A helical minibinder against a short-chain dehydrogenase

The target was a short-chain dehydrogenase from Comamonadaceae, and the sequence used may be just one domain of the protein.

Target sequence: MTVRYGLEDRTVLLTGAAGGIGQALARAFAAQGARLLLVDREAAALDALIESLHSHRVHSAVCELGSDAAVADVAAQVGDRFGRLDVLVHNAGTEYPTPVDDASEGATARWAALLDNNVSGMWRLTRSLLPCLPRGASVIHQSSIWGRIGVAGFSAYSASKHAIVGLTRSLALELGPRGILSRQAVPVMLTPEDLADTFLFLASDGSAALTGQCLCPSHGEVML

The starting design was a minibinder of 64 residues: PREQMMRIQRDSAEALRPLFAAYATSDDEAERRRAARDIFRELAIFDARMDRFFNENYYGGRNN

The site on the target had a largely hydrophobic middle, made of T198, F201, L202 and L210 in helices and V186, V188 and L190 in a loop. Around it lay Y5, the acidic D194 and D197, and a patch where R148 sat among I145, W146 and I149. The starting binder laid two helices across this surface. Its first helix ran from target L190 toward Y5, and its second from target L210 toward I149.

All the structures and binding changes described here came from computation, and none was measured at the bench. Each design was made from the best one so far, which we will call the parent, and was compared with it.

Design 1. We begin with A to K at position 36, which was predicted to bind worse. In the parent, this alanine in the binder's second helix rested against target F201 and L210. With lysine, the model could not place the binder with confidence, so there were no new contacts to read. A long, charged side chain was presumably a poor match for a close hydrophobic contact. The alanine stayed.

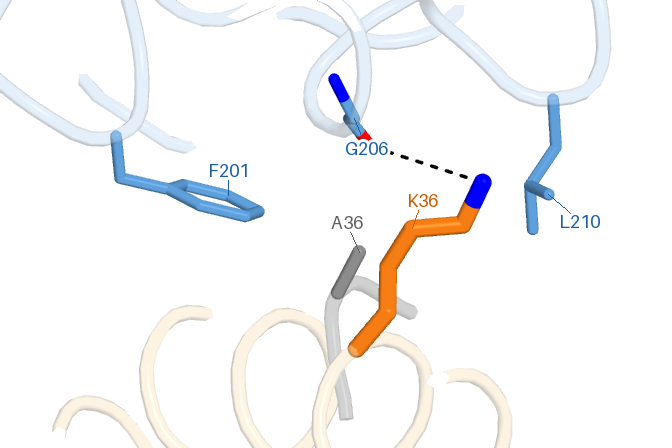
A to K at position 36 near target F201, G206 and L210, with the old side chain in gray, the new one in orange and target residues in blue. The close-ups each come from a single predicted structure, whose polar contacts are dashed; some don't hold up in repeat predictions, and the text doesn't count them.

Design 2. Changing R to H at position 2 left predicted binding about the same. This arginine, near the beginning of the binder's first helix, had no steady contact with the target. The histidine version gave no reliable pose, so the tie told us little about the chemistry, and the parent was kept.

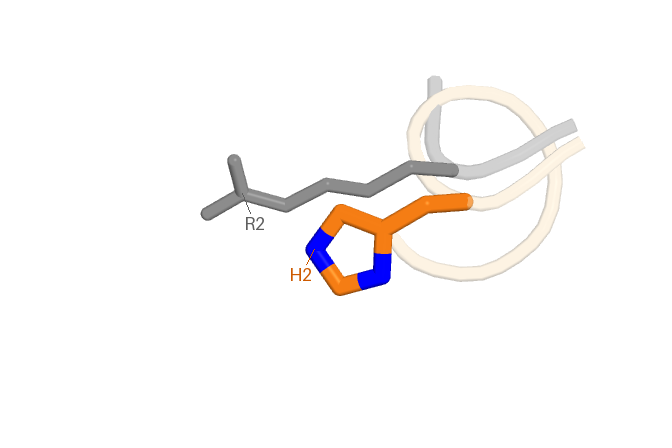
R to H at position 2, with no target residue close enough to be drawn.

Design 3. With L to F at position 43, the binder was predicted to bind far better. The leucine, in the second helix, had touched only target T198. Phenylalanine kept that contact and reached target V186 and F201 as well, suggesting that its broad ring filled a hydrophobic space that leucine had left partly empty. Elsewhere, binder Q9 gained hydrogen bonds to the backbone of target P187 and M189, and binder A24 traded its packing against target R4 for a hydrogen bond between their backbones. This design became the parent.

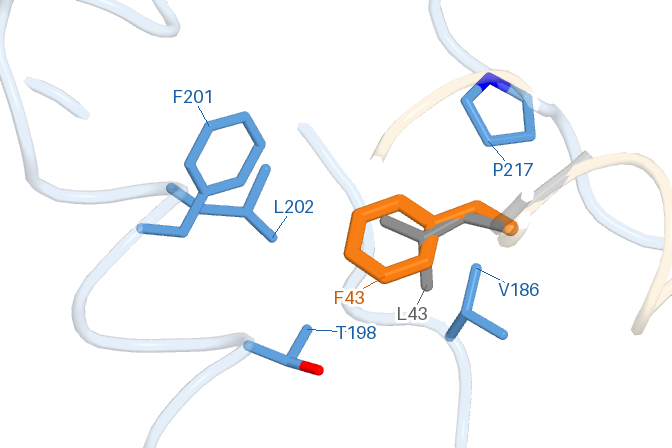
L to F at position 43, among target V186, T198, F201, L202 and P217.

Design 4. R to H at position 2 came up again, now on the parent carrying F43, and was predicted to bind worse. Neither arginine nor histidine held a steady contact with the target, so the contacts did not explain the loss. The arginine remained.

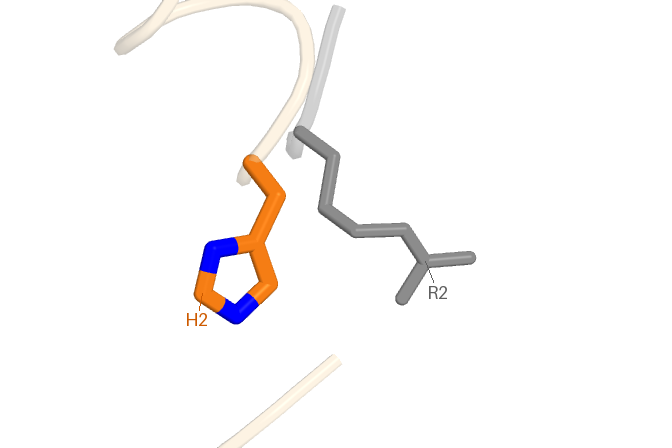
R to H at position 2, again with no target residue near enough to show.

Design 5. Next came Q to E at position 4, with essentially no change in predicted binding. This first-helix position made no lasting contact with the target before or after, and the added negative charge apparently had nothing there to attract or repel. The mutation was not carried forward.

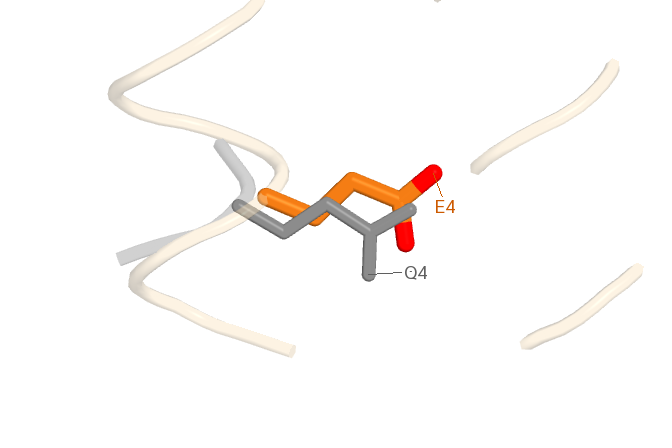
Q to E at position 4, with no target residue within drawing range.

Design 6. The design with A to F at position 36 was predicted to bind far worse. The parent's alanine lay against target F201, and with phenylalanine the model found no convincing arrangement of the complex. Since a hydrophobic ring had now fared badly along with lysine, charge could not be the whole story. The likelier shared problem was size, at a spot where the helix came close to the target. We stayed with the parent.

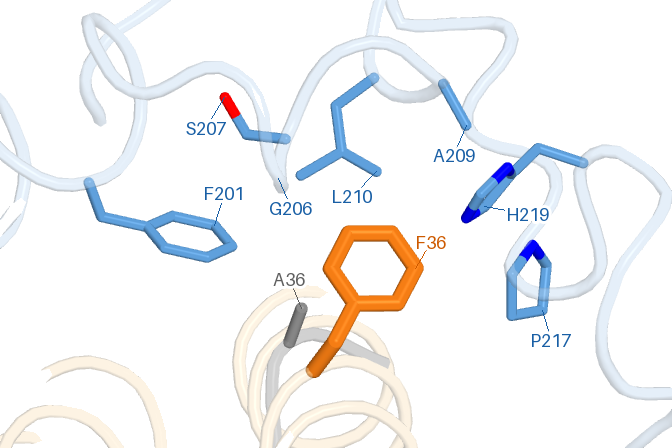
A to F at position 36, with target F201, G206, S207, A209, L210, P217 and H219.

Design 7. For D to Y at position 47, the prediction was worse binding. The aspartate, in the second helix, had formed a salt bridge and a backbone hydrogen bond with target R148. Tyrosine lost both and simply leaned against target R148 and P187. Nearby, binder M50 shifted from target R148 to I145, and binder F54 lost its contact with I145. The ring's packing seemed not to make up for the lost polar interactions and the disturbed neighbors, and the mutation was dropped.

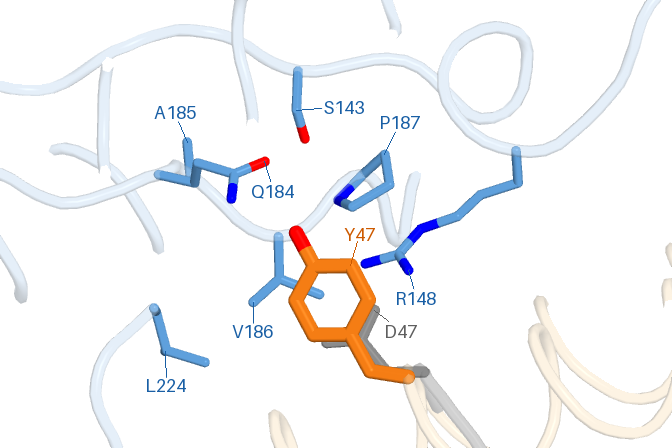
D to Y at position 47, with target S143, R148, Q184, A185, V186, P187 and L224.

Design 8. This design combined R to I at position 17, A to D at position 24 and F to W at position 40, and it was predicted to bind far worse. In the parent's first helix, R17 had made a salt bridge with target D194, while A24 had touched target Y5 and hydrogen-bonded to R4, backbone to backbone. In the second helix, F40 had nestled among target residues including F201, L202 and L210. The variant could not be placed reliably. A lost charge pair, a new charge beside an aromatic ring and an oversized side chain were all plausible causes, but none could be singled out. None of these mutations was kept.

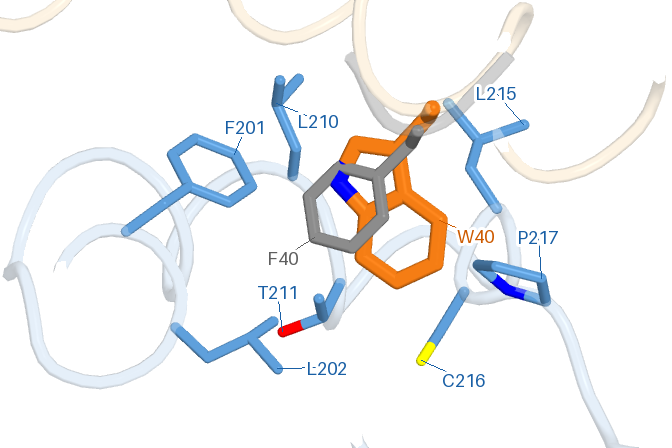
F to W at position 40, with the variant laid onto the earlier design's pose, among target F201, L202, L210, T211, L215, C216 and P217.

Design 9. Replacing A with L at position 13 gave a design predicted to bind better. The alanine, in the first helix, had reached only target L190, whereas leucine spread across target V188, M189, L190 and D194. Binder Q9 also picked up packing with target L190, and binder A24 with target R4. In exchange, binder R10 and S12 lost their contacts with the target loop, and the salt bridge from binder R17 to target D194 disappeared. Fuller hydrophobic coverage of the loop apparently outweighed those losses. This became the new parent, carrying L13 and F43.

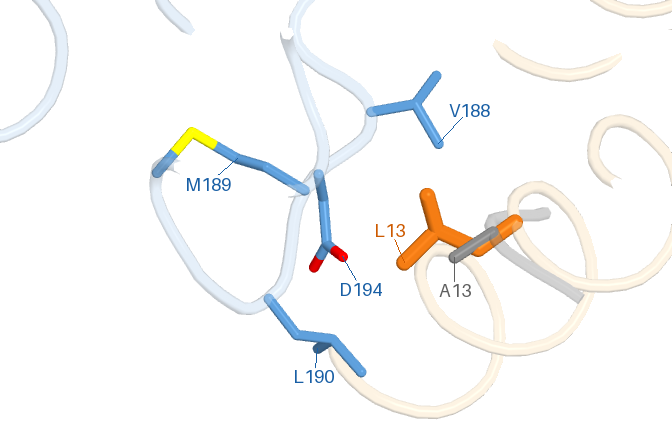
A to L at position 13, against target V188, M189, L190 and D194.

Design 10. Then came F to Y at position 43, which was predicted to bind far worse. Tyrosine still touched target V186 and T198, and it added a hydrogen bond to T198 and a contact with L215. But it lost target F201, and binder F40 lost target L202. The extra hydroxyl probably pushed the ring out of its best position, and a polar group is costly to bury. Notice that both leucine and tyrosine lacked the contact with target F201 that phenylalanine made. F43 stayed.

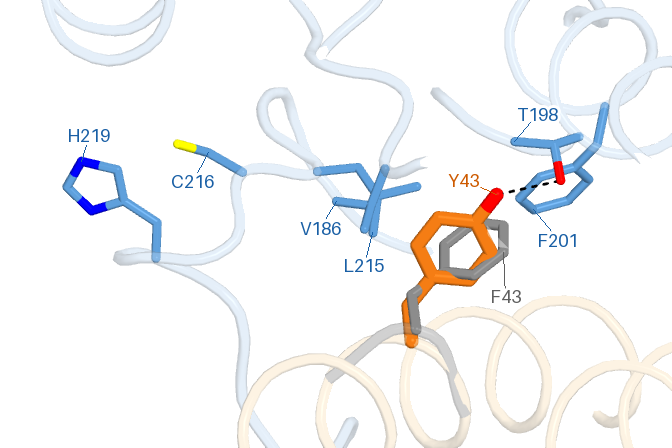
F to Y at position 43, among target V186, T198, F201, L215, C216 and H219.

Design 11. Predicted binding held roughly level with D to N at position 47. The aspartate had formed a salt bridge with target R148 and a hydrogen bond with S218. Asparagine gave those up, but it hydrogen-bonded to R148 and packed against it. At the edges, binder T25 gained a contact with target T2, while binder A24 and Y59 lost theirs with target R4 and I149. Set beside the tyrosine result, this suggested that a small polar partner for R148 mattered more than a negative charge. The parent was unchanged.

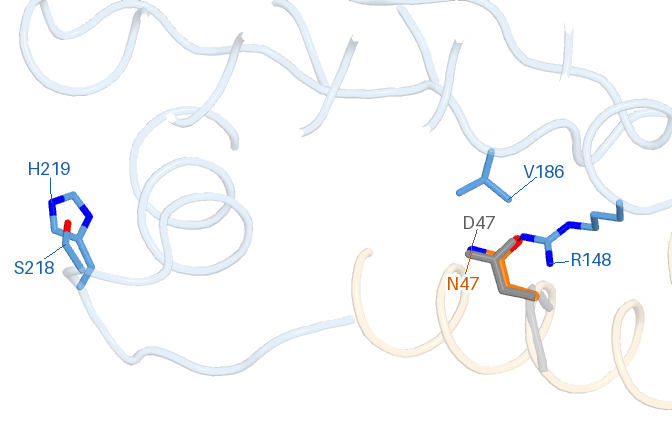
D to N at position 47, near target R148, V186, S218 and H219.

Design 12. A to L at position 21 made no appreciable difference to predicted binding. Neither residue at this first-helix position engaged the target steadily, although binder A24 lost its packing against target R4. The larger hydrophobic side chain seemed to have no surface to cover, and it was not adopted.

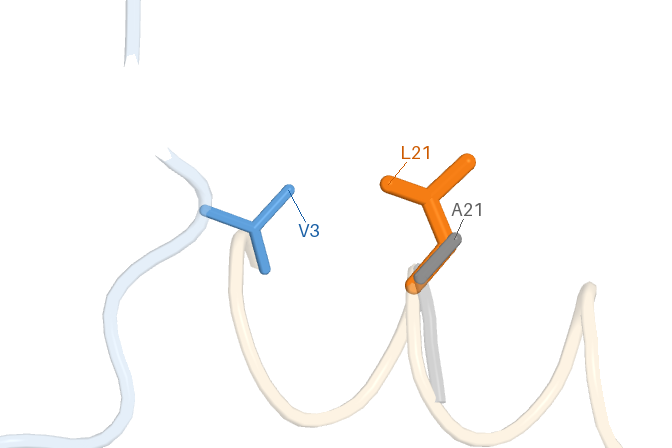
A to L at position 21, with target V3 nearby.

Design 13. When we changed F to E at position 20, the binder was predicted to bind far worse. From the first helix, this phenylalanine had covered target D197, T198 and F201. The glutamate version yielded no trustworthy pose. It removed a large hydrophobic ring and would have put a negative charge beside target D197, and either effect could have been responsible. F20 was retained.

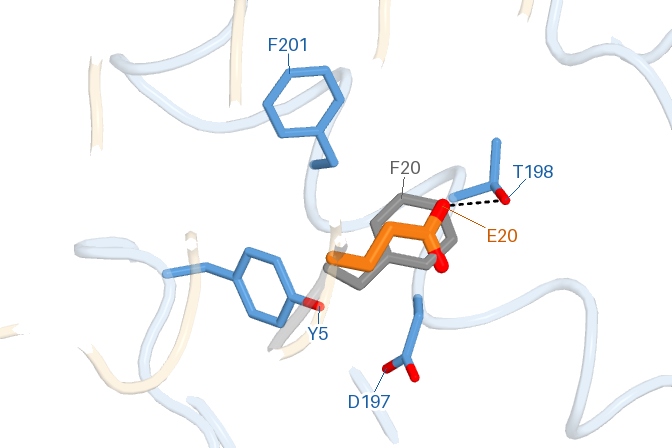
F to E at position 20, with target Y5, D197, T198 and F201.

Design 14. The mutation Y to H at position 23 was predicted to bind worse. The tyrosine, in the first helix, had packed against target Y5, F201, S204 and G206, with hydrogen bonds to S204 and to the backbone of G206 and S207. Histidine kept only the packing with Y5 and F201. Binder D47 and M50 gained packing with target R148 and I145, but that apparently did not offset the lost hydrogen bonds. The parent stood.

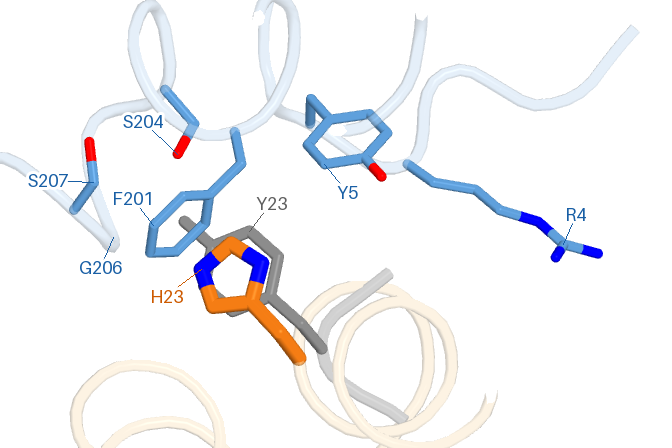
Y to H at position 23, with target R4, Y5, F201, S204, G206 and S207.

Design 15. With D to Y at position 51, the design was predicted to bind about as well as the parent. The aspartate, in the second helix, had packed against target R148 and formed a salt bridge with it, while tyrosine made no steady contact at all. That salt bridge therefore looked dispensable, perhaps because binder D47 was there to pair with the same arginine. The mutation was set aside.

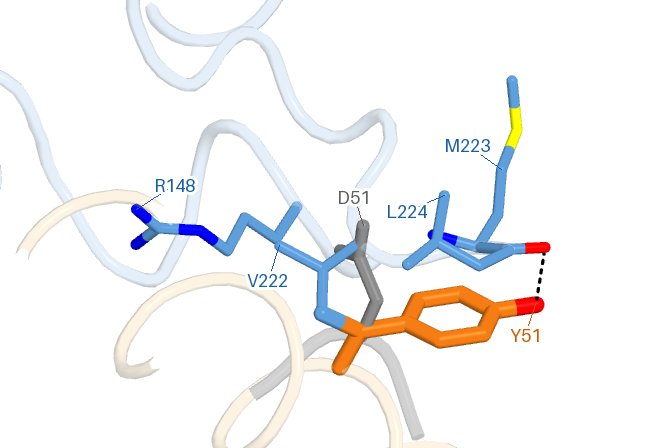
D to Y at position 51, near target R148, V222, M223 and L224.

Design 16. For A to Q at position 36, the model predicted far worse binding. The alanine had sat against target F201 and L210, and with glutamine the pose became uncertain. Charged, aromatic and neutral polar replacements had now all lost ground here. All were larger than alanine, which pointed again to a lack of room. A36 stayed.

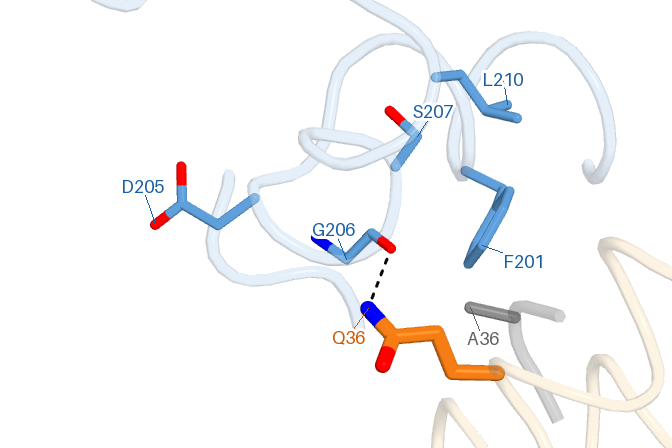
A to Q at position 36, with target F201, D205, G206, S207 and L210.

Design 17. Here Y to N at position 23, D to N at position 47 and M to V at position 50 came together, and the design was predicted to bind better. Binder N23 lost the tyrosine's contacts with target Y5, S204 and S207, but kept its packing on F201 and G206. Unlike histidine, it also kept a hydrogen bond to the G206 backbone. Binder N47 replaced the salt bridge to target R148 with a hydrogen bond and let go of S218. In the same helix, binder M50 had only grazed target I145, whereas V50 settled against R148. Binder F46 gained target I145 and binder F54 gained target W146, while binder Q9, A24 and F40 lost contacts with target P187, R4 and S207, respectively. Closer packing of the second helix may have helped, but no single mutation could take the credit. The position 47 mutation had been neutral alone, and the other two were never tried separately. All three were carried forward.

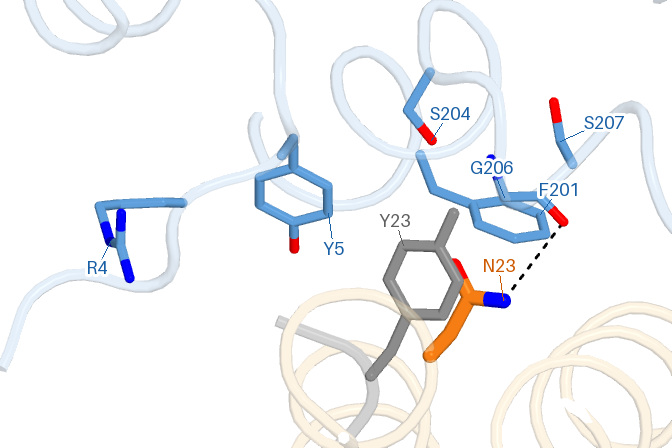
Y to N at position 23, with target R4, Y5, F201, S204, G206 and S207.

That last design was the best overall. It carried L13, N23, F43, N47 and V50, its modelled interface was confident, and it was predicted to bind far better than the starting design.

Final sequence: PREQMMRIQRDSLEALRPLFAANATSDDEAERRRAARDIFREFAIFNARVDRFFNENYYGGRNN

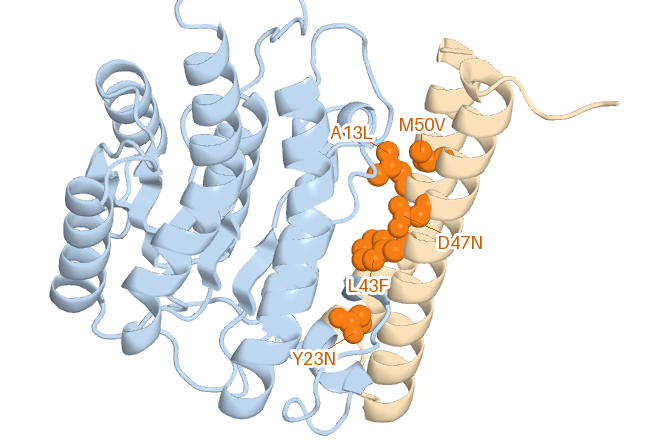
The whole final complex, with the target in pale blue, the binder in pale orange and the side chains that differ from the start as orange spheres.

So what did this target want from a binder? Above all, the predictions favored hydrophobic side chains fitted closely around target T198 and F201. That meant phenylalanine at binder position 43, in preference to leucine or tyrosine, and phenylalanine over glutamate at position 20. Binder I39 and F40 completed this cluster, though neither was tested alone. Position 36 did best as a small alanine, and position 13 did better as a leucine covering the target loop from V188 to L190.

At the margins, the predictions favored a small polar residue at binder position 47, either aspartate or asparagine, facing target R148. Position 23 seemed to suit a side chain able to hydrogen-bond to the backbone of target G206. Binder F46, V50 and F54 covered the patch around target I145 and R148, although their individual contributions were not established. Individual salt bridges looked negotiable, and mutations at positions that did not touch the target brought no gain. The things to avoid, by these predictions, were bulk at position 36, a negative charge at 20, histidine at 23, and tyrosine at 43 or 47.